Q: The target is glycoprotein 24A from Dictyostelium discoideum: MVDLKITLVNEDGESTISGKGHPLPAPLIFPPIYIFRFTQYQTEGKLWDKNEFQIKSGKIEFDGEEYDIPESKGTWSKDDEENAIDVNLHLFRPPEKFFPKN

The starting design is a 90-residue minibinder: GKKKKYARIVFLIKDKETGKYGQVSVDAEVESMEEIEKIIKKTALLLKDIILNKAAEVYLYVFLSKDENLKNLKPVKYYSKEILIKKFLN

Predicted starting complex, target first:
Amino acid sequence: MVDLKITLVNEDGESTISGKGHPLPAPLIFPPIYIFRFTQYQTEGKLWDKNEFQIKSGKIEFDGEEYDIPESKGTWSKDDEENAIDVNLHLFRPPEKFFPKN
Amino acid sequence: GKKKKYARIVFLIKDKETGKYGQVSVDAEVESMEEIEKIIKKTALLLKDIILNKAAEVYLYVFLSKDENLKNLKPVKYYSKEILIKKFLN
Repeated sequence: MVDLKITLVNEDGESTISGKGHPLPAPLIFPPIYIFRFTQYQTEGKLWDKNEFQIKSGKIEFDGEEYDIPESKGTWSKDDEENAIDVNLHLFRPPEKFFPKN
Repeated sequence: GKKKKYARIVFLIKDKETGKYGQVSVDAEVESMEEIEKIIKKTALLLKDIILNKAAEVYLYVFLSKDENLKNLKPVKYYSKEILIKKFLN
């Protein structure tokens, strides 16, 4: 079952990651970083070939909600200990509907 | 490599009673993940009662930067409450 999907567009085209995942609570840091953890996933597209990337546009789909990703940047990393992937997005407009307020 | 970097280590802790998040951060100059984990262990031991008895949730984040003012932080590691306890408080 897919409960988290992130679509990212860059100059090489569209790339996706989807599967079982959730947003992590956002730490209070500046500039803000929003972390999406996937425990089961499928990836498509060339963006994932690099650990750091620029984003022209994108979309986050979680729990029936959508958030349009503006021009931004991000990273991804693999957690070998838990066999998970974190997708880290540097967004100035927080996707507040996915995160509880302080 | 082995060149010095600047770490921000963040414990984000959700209180059982209030449901509110508190944050404890430690900034340090480090040369390795081993040094980072020593700092994590020291900090986790100081927070042990809170982590084990008062927290509903704990999220441990490690960020790195090449900048001494901690600009351009990159997330490099995450530890769940369960992994944090297993690795540093057992």

How does it sit on the target?

A: All structures and binding outcomes here are computed, not measured. The binder's first three strands cover a hydrophobic patch, mostly loop, setting L12, Y21, Q23, Y59, Y61 and F63 against target L24, P25, P27, L28, I29, I33 and I35. On strand 4, binder P75 touches target I33 and N88, while K74 and K77 pair with acidic target residues. From helix 2, binder I83 and K87 reach target E82 and E81.

Q: What does Y78F do on strand 4?

A: Predicted binding is unchanged. Either ring rests against target L24 and R37, so the hydroxyl seems dispensable. The starting sequence remains the working design.

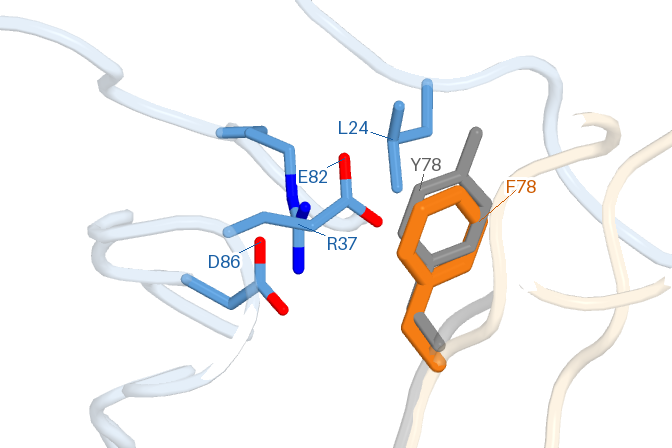
Y78F near target L24, R37, E82 and D86, with the old side chain gray, the new one orange and target residues blue. Here and below, any dashes link polar atoms that lie close in one sampled model; a bond that most other predictions lack is treated as absent in the text.

Q: And Y59H, on strand 3?

A: It gives a large predicted gain and enters the working design. Tyrosine touches target L24 and P25, whereas histidine touches only P25. The smaller ring may fit this loop more comfortably, but the contacts alone don't explain so large an effect.

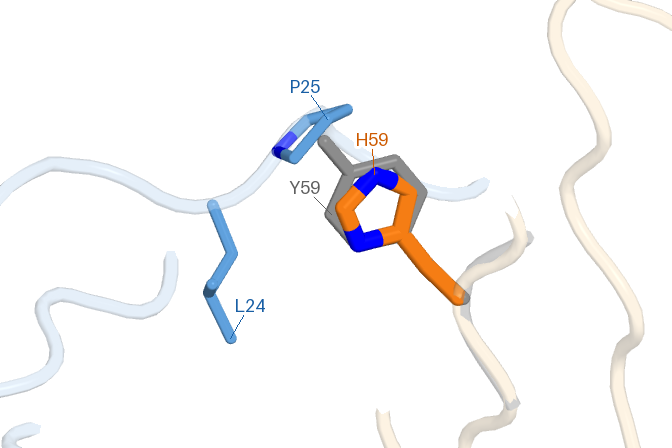
Y59H beside target L24 and P25.

Q: What about H59Y together with I83R?

A: Predicted binding is about level, so neither is kept. The restored tyrosine touches only target P25. Arginine keeps isoleucine's contact with target E82 and adds salt bridges to D79, E81 and E82, though it approaches the target's positive R37. It may offset the loss of histidine, but this variant cannot separate the two effects.

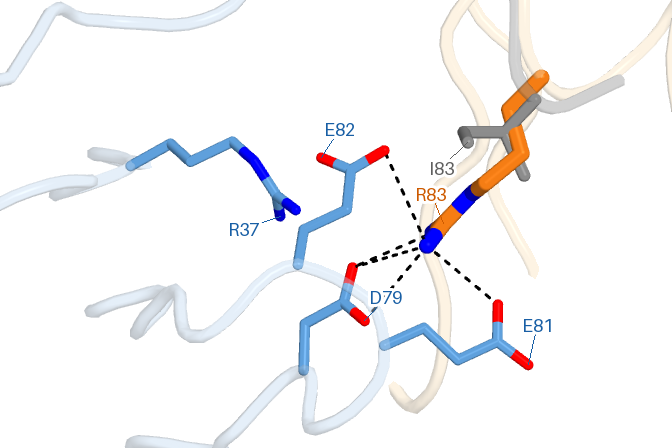
I83R among target R37, D79, E81 and E82.

Q: How do V10W and Y61I fare together?

A: The variant underperforms badly in silico, and the binder can no longer be placed reliably. Before, V10 on strand 1 only grazes target P27 and I29, while binder Y61 contacts target L24, P27 and I35 and hydrogen-bonds to the P25 backbone. Crowding by tryptophan, loss of the tyrosine ring, or both could be responsible.

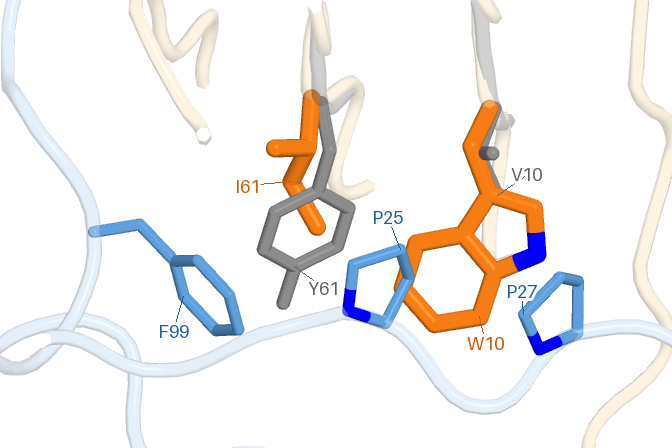
Y61I and V10W near target P25, P27 and F99, with the old binder laid onto the new pose.

Q: And Y61F with I83K?

A: There is no clear predicted change, and neither is adopted. Phenylalanine loses the hydrogen bond to target P25 but still covers L24, P27 and I35. Lysine keeps the contact with target E82 and adds a salt bridge to it. The ring at 61 may matter more than its hydroxyl, unless lysine masks a loss.

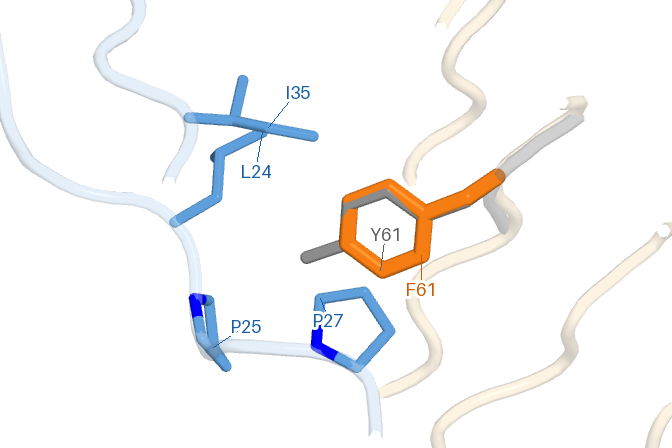
Y61F against target L24, P25, P27 and I35.

Q: What happens with S80N on strand 4?

A: Predicted binding holds steady, and serine stays. It only brushes target E82, and asparagine finds no lasting partner. Binder K74 also loses its salt bridge to target E52, without evident cost.

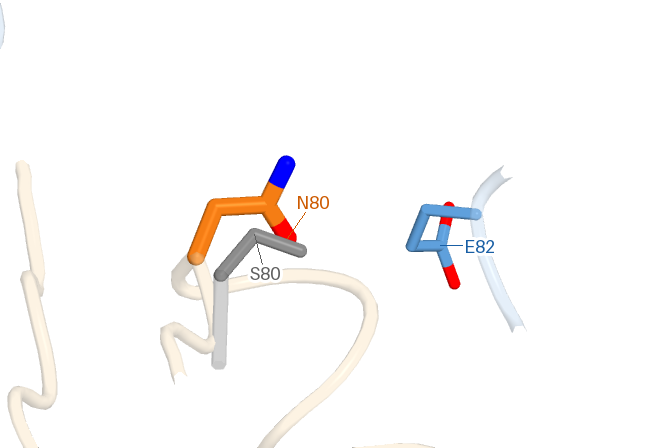
S80N near target E82.

Q: What about K54E, on helix 1, with I83R?

A: The variant ties in silico and is not kept. Neither residue at 54 has a stable target contact. Arginine again bridges to target D79, E81 and E82 close to R37, while binder K77 loses its bridge to target E81. These charge effects may cancel.

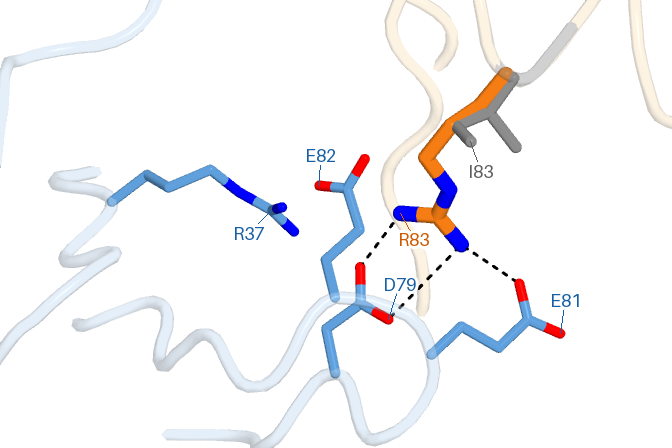
I83R with target R37, D79, E81 and E82.

Q: And Q23I, on strand 2?

A: It is predicted to diminish binding. Isoleucine still touches target L28 but cannot make glutamine's hydrogen bond to that residue's backbone, a plausible cause. Binder K74 also loses its bridge to target E52, and binder I83 its packing against target E82.

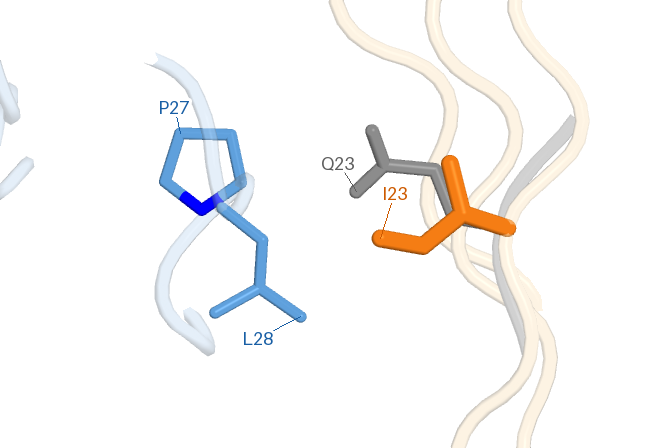
Q23I beside target P27 and L28.

Q: What does P75F do?

A: It outperforms the working design in silico and is carried forward. Proline touches target I33 and N88, whereas phenylalanine lies across I35, D86 and N88. The larger side chain probably covers the target's strands better.

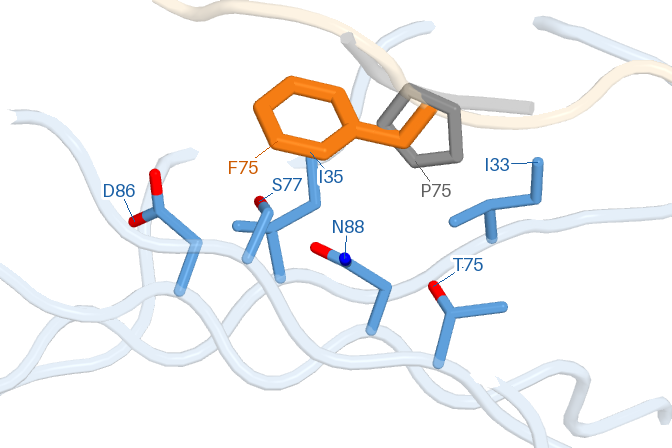
P75F near target I33, I35, T75, S77, D86 and N88.

Q: And next door, K74E?

A: That brings a slight predicted loss. The salt bridge to target E52 gives way to one with target K73 and a hydrogen bond to target H90. Binder K77 also loses its bridge to target E81. The new contacts apparently don't quite replace the old.

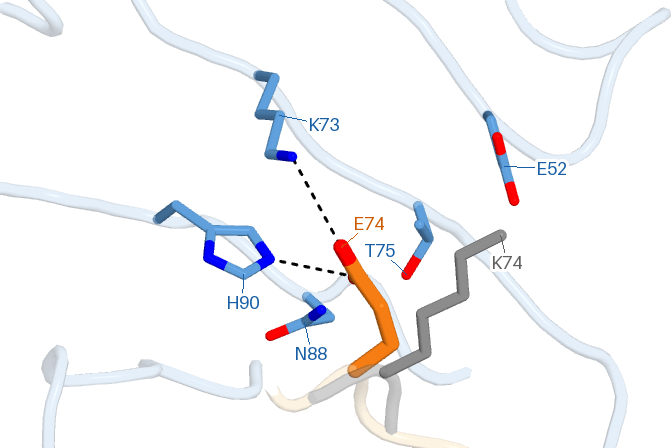
K74E among target E52, K73, T75, N88 and H90.

Q: How does F75I compare?

A: Predicted binding is sharply reduced. Isoleucine keeps target I35 and N88 but no longer reaches D86, and contacts gained elsewhere don't rescue it. A short side chain branching near the backbone may span this site poorly.

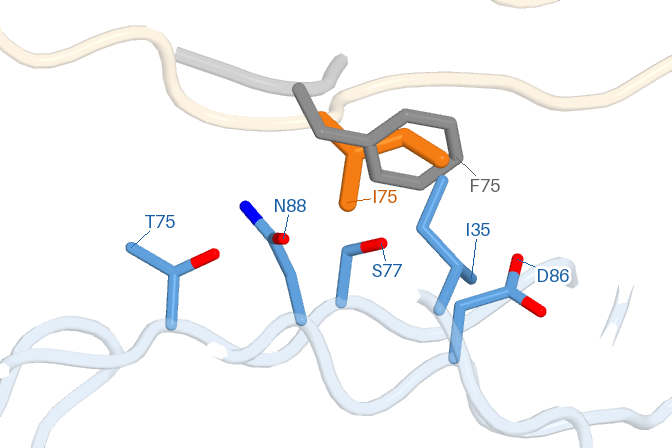
F75I near target I35, T75, S77, D86 and N88.

Q: What about K20N on strand 2?

A: It is neutral in silico. Lysine skims target N102, and asparagine hydrogen-bonds to it, perhaps merely replacing a bond to water.

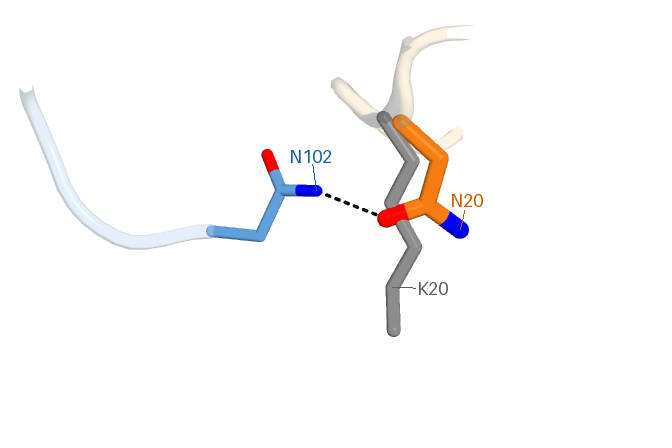
K20N beside target N102.

Q: And K20G?

A: Predicted binding is again unchanged, so lysine stays. Glycine hardly contacts target N102, though binder Y21 gains a backbone hydrogen bond to it and touches target P100. The side chain at 20 seems to matter little.

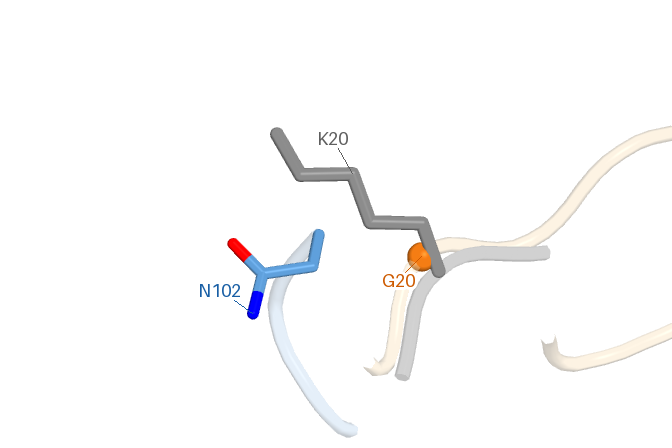
K20G beside target N102.

Q: What do F75H and V76S do together?

A: They are predicted to boost binding, and both join the working design. Histidine keeps phenylalanine's contacts with target I35, D86 and N88 and adds a hydrogen bond to N88. Serine, like valine, only grazes target S77, and binder K74 now also packs against target E52. The hydrogen bond is a plausible explanation, but neither substitution can take sole credit.

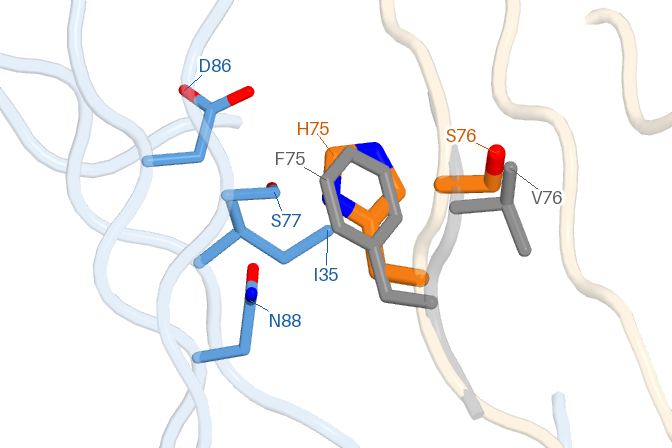
F75H and V76S near target I35, S77, D86 and N88.

Q: And H75L?

A: This variant underperforms in silico. Leucine touches the same three target residues but loses the hydrogen bond to N88, suggesting that this partly polar site rewards more than packing.

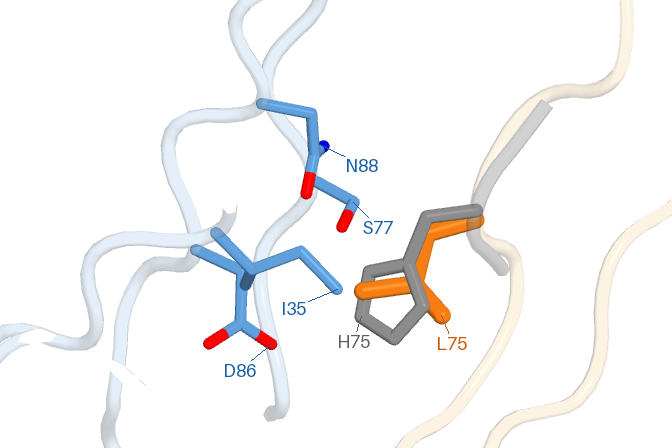
H75L against target I35, S77, D86 and N88.

Q: What about K74P with H75K?

A: The pair gives a predicted loss. Proline gives up the salt bridge and nearly all contact with target E52. Lysine at 75 keeps histidine's packing, trading the bond to target N88 for one to S77 and a salt bridge to D86. Binder Y61, F63 and K77 also lose contacts, so the interface may shift.

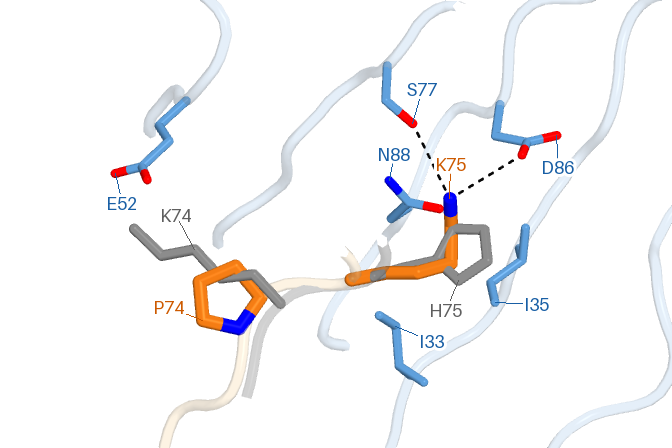
H75K and K74P near target I33, I35, E52, S77, D86 and N88.

Q: And H75K alone?

A: Predicted binding is essentially unchanged, and histidine stays. Lysine again bonds with target S77 and D86, perhaps offsetting its closeness to target R37 and the salt bridges lost by binder K77 and K87. This points to K74P as the likely liability in the previous pair, possibly because proline suits that strand position poorly.

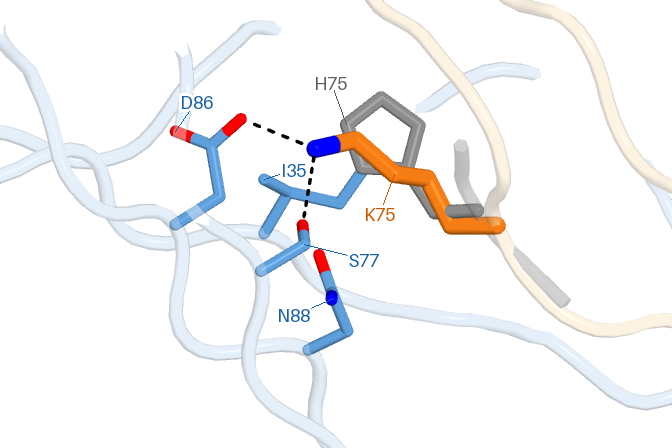
H75K against target I35, S77, D86 and N88.

Q: Which design comes out best overall?

A: The one carrying Y59H, P75H and V76S, which far outperforms the start in silico and has a confidently modelled interface: GKKKKYARIVFLIKDKETGKYGQVSVDAEVESMEEIEKIIKKTALLLKDIILNKAAEVHLYVFLSKDENLKNLKHSKYYSKEILIKKFLN

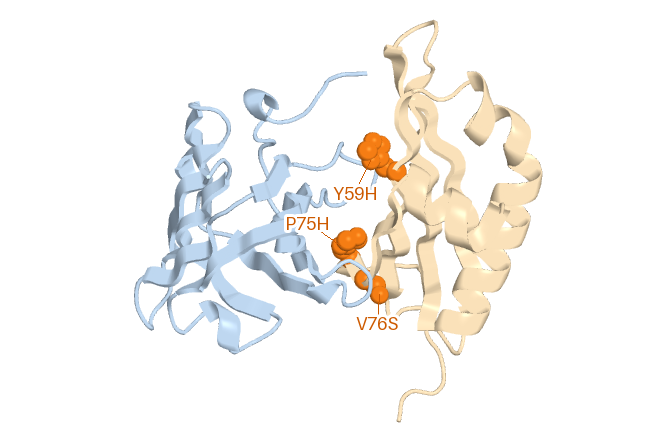
The final complex, with the target pale blue, the binder pale orange and side chains that differ from the start as orange spheres.

Q: What does this target want from a binder?

A: The predictions favor covering the target's hydrophobic loop with binder L12, Y21 and aromatic rings at 61 and 63, alongside histidine at 59 and a glutamine at 23 that bonds to the target's L28 backbone. At binder position 75, they favor a side chain that spans target I35, D86 and N88 and also makes a polar bond, as histidine or lysine does. Binder lysines at 74, 77 and 87 complement the target's acidic residues, while extra positive charge at 83 shows no clear benefit.

They disfavor isoleucine at binder position 23, isoleucine or leucine at 75, V10W combined with Y61I, probably proline at 74 and, mildly, glutamate there.